# Substitutions in a minibinder against a Bacteroidota acyltransferase

The site on this Bacteroidota acyltransferase posed a problem of mixed chemistry: a binder had to cover helical isoleucine and phenylalanine side chains while accommodating the charged residues and exposed loop backbone beside them. All structures and binding effects described here came from calculation, not experiment.

Target sequence: MNIFDHKKISFIERIIRTIPVRFKIINIHIKSTLVSPIFIYNGGGVKIEKGVTIYPGSRIETHNGGTITIKENANIGQNFHIISCKLELCIERNCTISGNVFISNLDHNYKEIGKHILDQQNIISKTHIGENCFIGYGAVIQPGTILGNHCVVGSNAVLRGNFPDYCVIAGSPAKIIKRYSFDKKEWLKTDDKGNFIQI

Starting 78-residue minibinder: RKFFSMSLKKGDKLAEALDKASKDFLLSLNYKEFRKFVKDRIGGGISKKFIKILYLQLYALYNDDDDDDDDYVDVDDD

Predicted starting complex, target first:
């Protein structure tokens, strides 16, 4: 339960509050709700498939030809912030994203000594969220993150890099703490590298 | 690009009126009847385009929610 939202937004209210958003993002499926207020920069690069819900307070940005695709049945909590520059940033189907999550494919370069950070070229890295993931409250998905299918991201985790399918991922910096074992048909503890821990 | 906005007060009043009506009643209305229903409850000041989109989205979503679908979209994480 979100501590700042004790009142559930009704089904009808979600529909009504999506209508203004449809004039800023034209590619919203008729069966999806994006609940205003939502701040949109270049909504023409955004596609929202069937059955998606995005709760209020989101900020959705595309830059320099970047695109964002949110595939079917995603449920995304309040204050979502997503940025895509130059590349496609795709959230695959059936994802559940809690509130206050940040996802971006855009970094600032910092490597030129003696030059202001804002004067250095941006770094754009492919960033992708696999199917049926759960992303916990306040998580940060940093540029260059490739998250596999059916992963679980802990609250306030800070991710960068590649995470294979069926991982539980936590911490800052985030690391694998559990994986699904197909042999044992259960989620088992792992070390930081995703190796199952002993007998 | 035109932005269609509705005052928070009118939006709340519209939501209340639609929530009080049954699904079966709302689904029985054609677009012309739906527009009259909205105007009778909250008055003018809402564009025909806004009401048309509301009608279309409402009917798309209500028919799916009422039908044989056992999957509840909000069961997992509201």
């Amino acid at each position: 339960m979100n501590i700042f939202d004790h009142k559930k937004i009704s089904f009808i209210e979600r529909i009504i509050r999506t209508i203004p958003v449809r004039f800023k993002i034209i590619n919203i499926h008729i069966k999806s709700t994006l609940v205003s207020p939502i701040f949109i920069y270049n909504g023409g690069g955004v596609k929202i498939e069937k059955g998606v819900t995005i709760y209020p307070g989101s900020r959705i940005e595309t830059h320099n030809g970047g695109t964002i695709t949110i595939k079917e049945n995603a449920n995304i909590g309040q204050n979502f912030h997503i940025i895509s520059c130059k590349l496609e940033l795709c959230i695959e189907r059936n994802c559940t994203i809690s509130g206050n999550v940040f996802i971006s494919n855009l970094d600032h370069n910092y490597k030129e000594i003696g030059k202001h950070i804002l004067d250095q070229q941006n770094i754009i890295s492919k960033t992708h969220i696999g199917e049926n993931c759960f992303i916990g409250y306040g998580a940060v998905i940093q540029p260059g993150t490739i998250l596999g299918n059916h992963c679980v991201v802990g609250s306030n985790a800070v991710l960068r890099g590649n995470f294979p399918d069926y991982c539980v991922i936590a911490g800052s910096p985030a690391k694998i703490i559990k994986r699904y074992s197909f042999d044992k048909k259960e989620w088992l503890k792992t070390d930081d590298k995703g190796n199952f821990i002993q007998i | 690009r035109k932005f269609f906005s509705m005052s928070l007060k009118k939006g709340d009043k519209l939501a209340e009126a639609l929530d009080k009506a049954s699904k079966d009643f709302l689904l029985s209305l054609n677009y012309k009847e739906f527009r009259k229903f909205v105007k009778d409850r909250i008055g003018g000041g809402i564009s025909k385009k806004f009401i048309k989109i509301l009608y279309l989205q409402l009917y798309a979503l209500y028919n799916d929610d009422d039908d044989d679908d056992d999957d509840y979209v909000d069961v997992d994480d509201d």

Each candidate was built on the working design, the best up to that point, and compared with it.

## Asp68Thr

Versus the working design, Asp68Thr was predicted to bind about equally well. Neither side chain made a lasting target contact from this position in the binder's acidic tail, and Asp68 stayed.

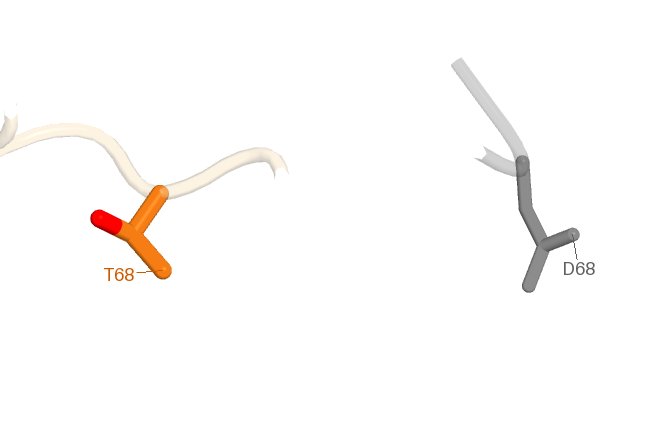
Asp68Thr, with the old binder overlaid on the new pose and no target residue near enough to draw; close-ups show old side chains in gray, new ones in orange and target residues in blue. The close-ups each come from a single predicted structure, whose polar contacts are dashed; the text goes by what most predictions agree on, which may be fewer bonds.

## Asp71Val

In the Asp71Val variant, modelled recognition of the target was essentially unchanged. Where the tail aspartate had no persistent contact, valine lay against target Ile30 and formed a backbone-to-backbone hydrogen bond with it. These contacts brought no evident gain, and the substitution was dropped.

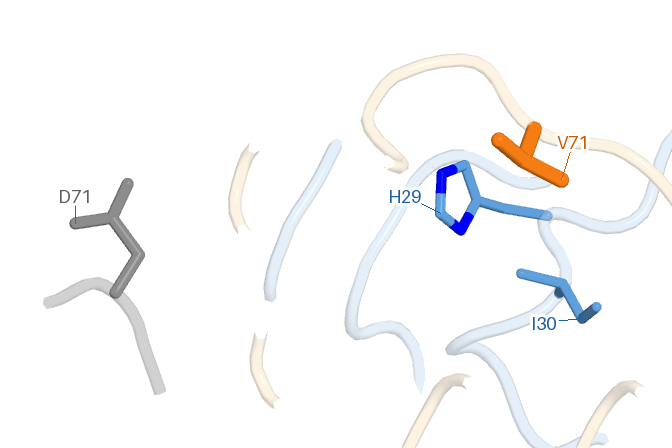
Asp71Val with target His29 and Ile30, the old binder overlaid on the new pose.

## Leu56Asn

With Leu56Asn in place, predicted binding was weaker. Both residues only grazed target Ile30, so the contacts did not explain the loss. Asparagine favors helices less than leucine and may have unsettled binder helix 4. Leu56 was kept.

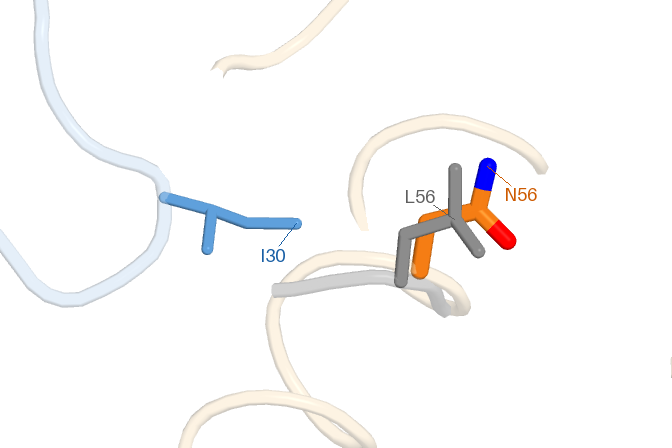
Leu56Asn with target Ile30.

## Met6Leu + Leu61Phe + Val75Pro

Met6Leu + Leu61Phe + Val75Pro raised the predicted affinity and became the working design. In helix 4, Phe61 kept leucine's contacts with target Phe11, Ile15 and Lys31 and extended to Thr33. In the loops, Leu6 lost methionine's faint contact with target Ile16, and position 75 had no consistent partner before or after. Binder Gln57 settled against target Arg22 but lost its hydrogen bond to the Ser32 backbone. The larger ring plausibly covered more surface, although no substitution could be credited alone.

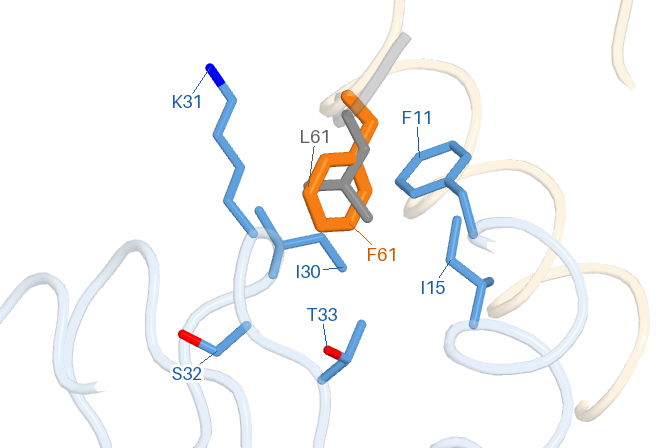
Leu61Phe with target Phe11, Ile15, Ile30, Lys31, Ser32 and Thr33.

## Gly11Thr

When Gly11Thr was tried, binding rose, according to the model. Glycine in binder helix 1 had only brushed target Ile16, whereas threonine rested against both Ile16 and Arg17. A small side chain probably filled space that glycine left empty. Thr11 was carried forward.

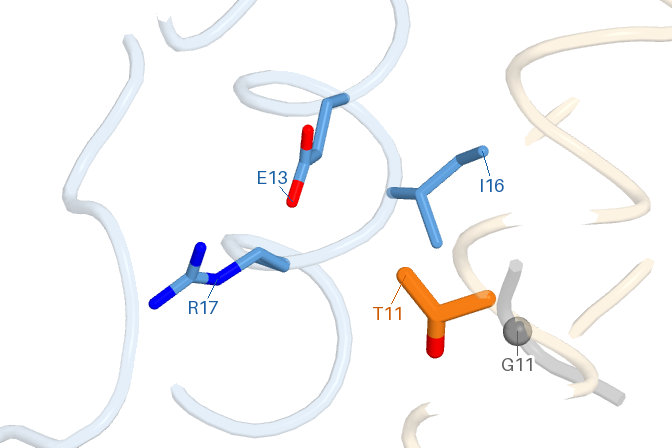
Gly11Thr with target Glu13, Ile16 and Arg17.

## Gln57Met

In silico, the affinity of the Gln57Met variant improved over the working design. Glutamine in helix 4 had contacted target Ile15, Arg22 and Ile30, with hydrogen bonds to Arg22 and the Ile30 backbone. Methionine gave up those bonds but kept the same neighbors and added target Thr18. A flexible nonpolar chain apparently suited this isoleucine-flanked spot better than an amide, which must shed water to be buried. Met57 was adopted.

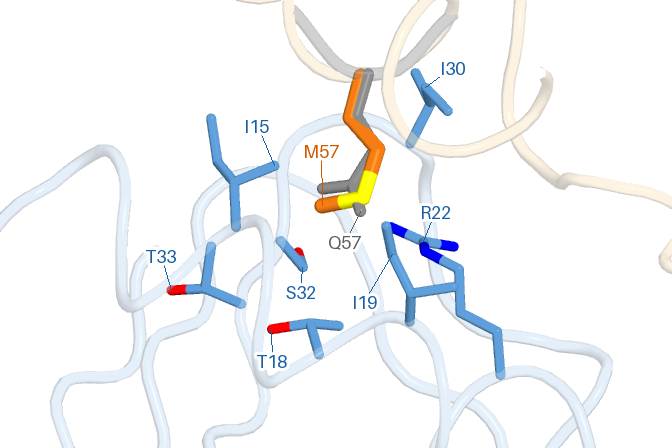
Gln57Met with target Ile15, Thr18, Ile19, Arg22, Ile30, Ser32 and Thr33.

## Leu14Met + Phe50Leu + Pro75Asp

Versus the working design, Leu14Met + Phe50Leu + Pro75Asp was predicted to bind far worse and was discarded. Met14 preserved the contact of helix 1 with target Ile16. In helix 4, Phe50 had spanned target Ile16 and Ile19, but leucine reached only Ile19. Pro75, which by then lay against target Phe23, gave way to an aspartate with no lasting contact. Either loss of nonpolar coverage could have contributed.

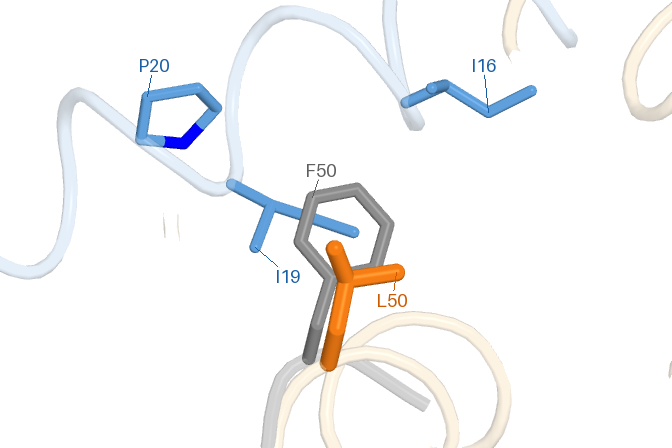
Phe50Leu with target Ile16, Ile19 and Pro20.

## Phe4Ile

In the Phe4Ile variant, predicted recognition matched that of the working design. The loop phenylalanine had leaned on target Phe23, while isoleucine merely skimmed target Pro20; binder Asp12 also gained a salt bridge to target Lys7. The aromatic pairing seemed dispensable or compensated, but Phe4 remained.

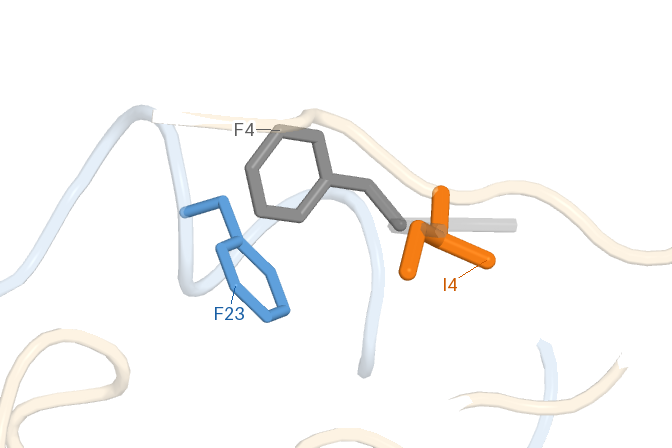
Phe4Ile with target Phe23.

## Asp68Thr in the updated design

With Asp68Thr in place, computed binding was again about the same. The aspartate now had a marginal contact with target Lys31, which threonine lacked. That charge pairing appeared to matter little, and the substitution was not kept.

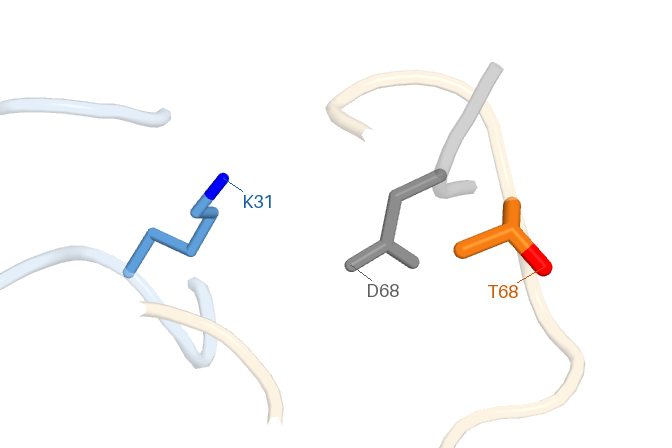
Asp68Thr with target Lys31.

## Phe50Ile + Asp65Gly + Asp71Glu

Phe50Ile + Asp65Gly + Asp71Glu lowered the predicted affinity and was set aside. Like leucine before it, Ile50 held target Ile19 but lost Ile16. In the tail, Gly65 gained a slight contact with target Lys31, and Glu71 lost aspartate's light touch on target His29 and Ile30. Binder Phe61 added target Ser32. The recurring gap at Ile16 suggested that position 50 needed phenylalanine's reach, though neither replacement was tested alone.

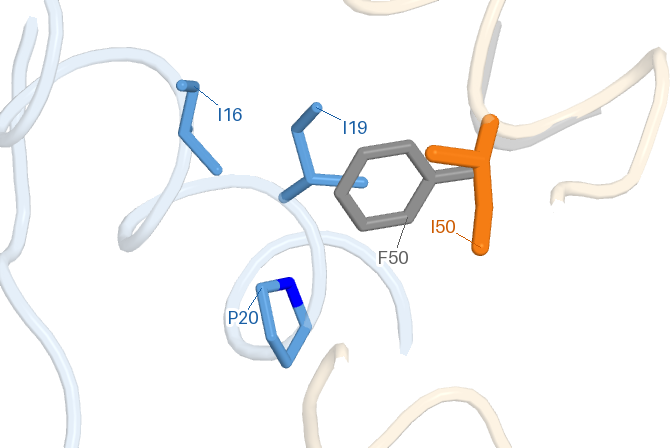
Phe50Ile with target Ile16, Ile19 and Pro20.

## Lys49Leu + Leu58Gly + Asp70Asn

When Lys49Leu + Leu58Gly + Asp70Asn was tried, modelled binding dropped sharply. Leu49 met target Phe23 as lysine had, and Asn70 lost only glancing tail contacts with target His29 and Ile30. Gly58 removed leucine's contact with target Ile15 and put a flexible residue inside helix 4, making it the likeliest cause, though an unproven one. None was retained.

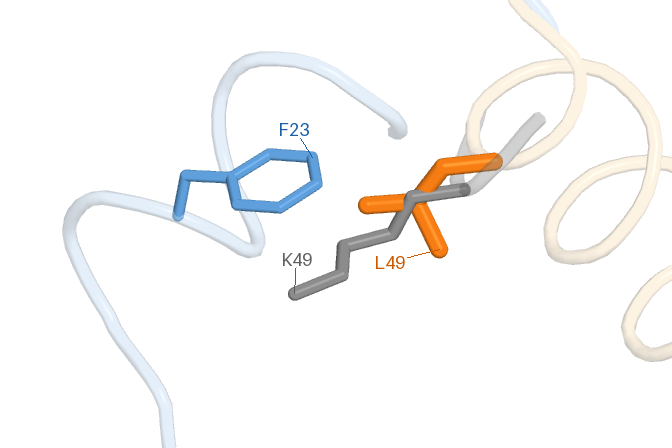
Lys49Leu with target Phe23.

## Phe4Ile + Glu16Lys + Glu33Gln

In silico, the affinity of the Phe4Ile + Glu16Lys + Glu33Gln variant was on par with the working design, which stood. This time Ile4 maintained the contact with target Phe23. Binder positions 16 and 33, in helices 1 and 3, did not engage the target before or after, which may explain why altering their charges was tolerated.

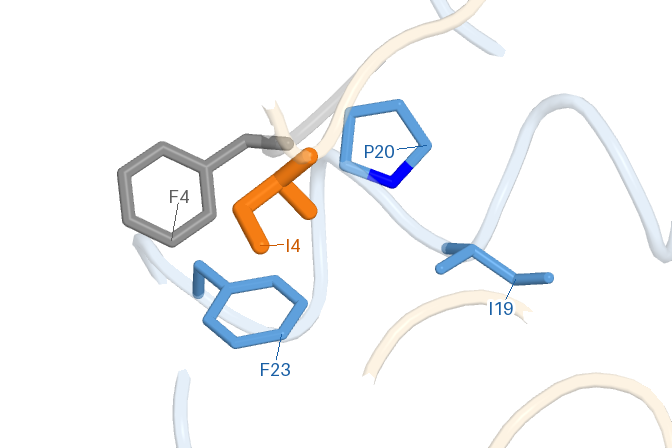
Phe4Ile with target Ile19, Pro20 and Phe23.

## Leu18Arg + Leu54Met + Val73Asp

Versus the working design, Leu18Arg + Leu54Met + Val73Asp was predicted to bind far worse and was rejected. Binder Leu18 (helix 1), Leu54 (helix 4) and Val73 (tail) had covered target Ile12, Ile19 and Ile30, respectively. The candidate's placement was too uncertain for new contacts to be assigned. Charges facing isoleucines were a plausible cause, but a role for Met54 could not be excluded.

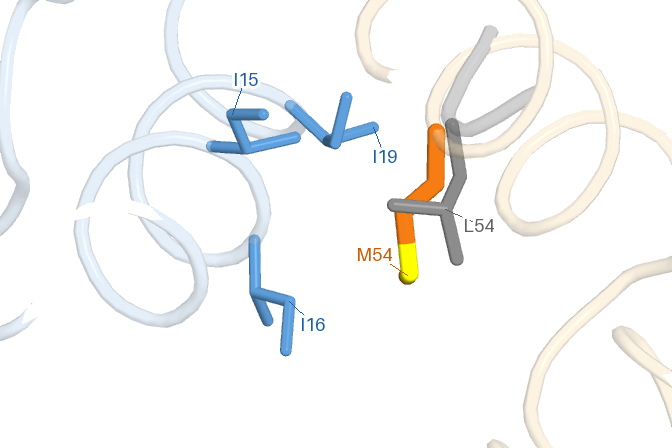
Leu54Met with target Ile15, Ile16 and Ile19.

## Asp71Val in the updated design

In the Asp71Val variant, predicted recognition was once more level with the working design. Aspartate had grazed target His29 and Ile30; valine again nestled against Ile30 and hydrogen-bonded to its backbone. Binder Tyr72 also gained target His29, and Pro75 gained target Arg22. Ordering a flexible tail may have cost as much as these contacts returned, and Asp71 stayed.

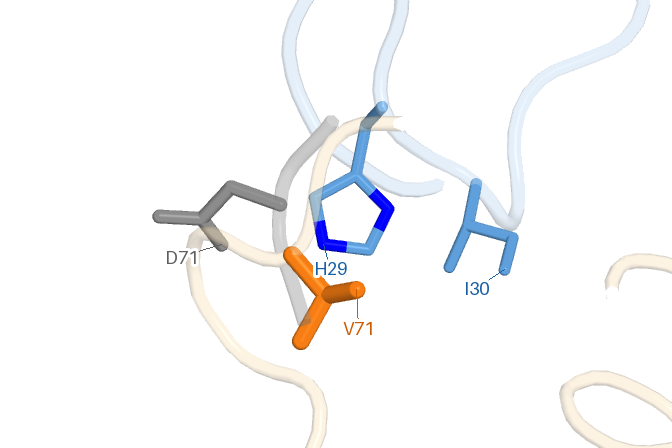
Asp71Val with target His29 and Ile30, the old binder overlaid on the new pose.

## Val73Ile

With Val73Ile in place, expected binding was little changed. The larger tail residue kept target Ile30 and reached Arg22, and binder Tyr72 met target His29, but binder Met57 lost Ile30. Coverage seemed to have been traded between residues, and Val73 was kept.

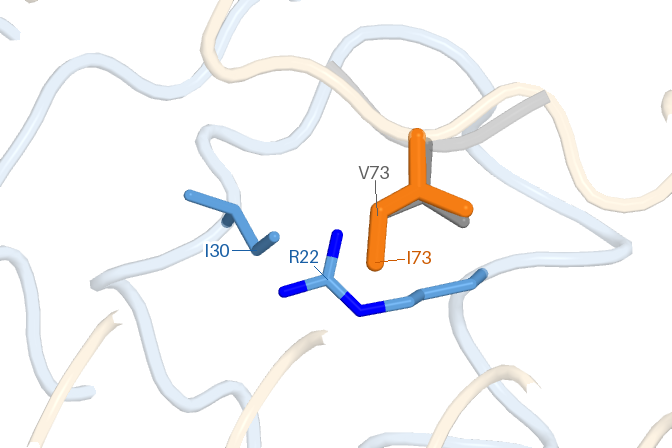
Val73Ile with target Arg22 and Ile30.

## The resulting design and the target's preferences

The best design carried Met6Leu + Gly11Thr + Gln57Met + Leu61Phe + Val75Pro. It was predicted to bind far better than the starting design, with a confidently modelled interface.

Final sequence: RKFFSLSLKKTDKLAEALDKASKDFLLSLNYKEFRKFVKDRIGGGISKKFIKILYLMLYAFYNDDDDDDDDYVDPDDD

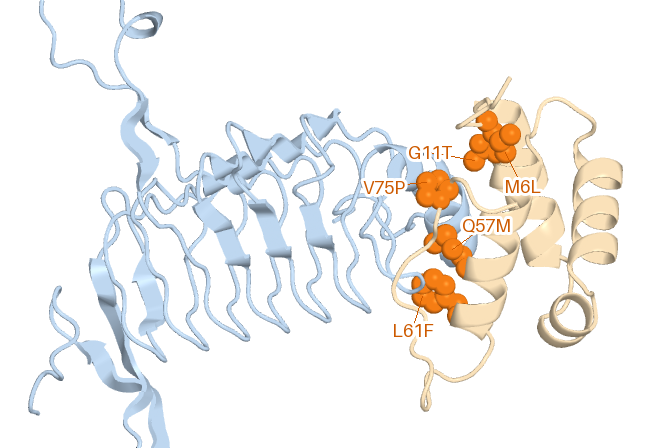
The whole final complex, with the target in pale blue, the binder in pale orange and side chains that differ from the start as orange spheres.

The predictions favored a largely nonpolar face on binder helix 4: Phe50 across target Ile16 and Ile19, Ile53 and Leu54 on Ile19, Leu58 on Ile15, and Phe61 beside Phe11. Helix 1 added Leu14 and Leu18 against target Ile16 and Ile12. The clearest preferences, each tested alone, were for flexible, nonpolar methionine over glutamine at binder position 57, threonine over glycine at 11, near target Arg17, and leucine over asparagine at 56.

Combined substitutions argued, less directly, against shrinking binder positions 50 or 58 and against placing charges at 18, 73 or 75, which faced target Ile12, Ile30 and Phe23. Position 4 tolerated isoleucine, and extra tail contacts brought no clear predicted benefit. Overall, the predictions favored close nonpolar coverage of the target's helical face, supplied by well-formed binder helices.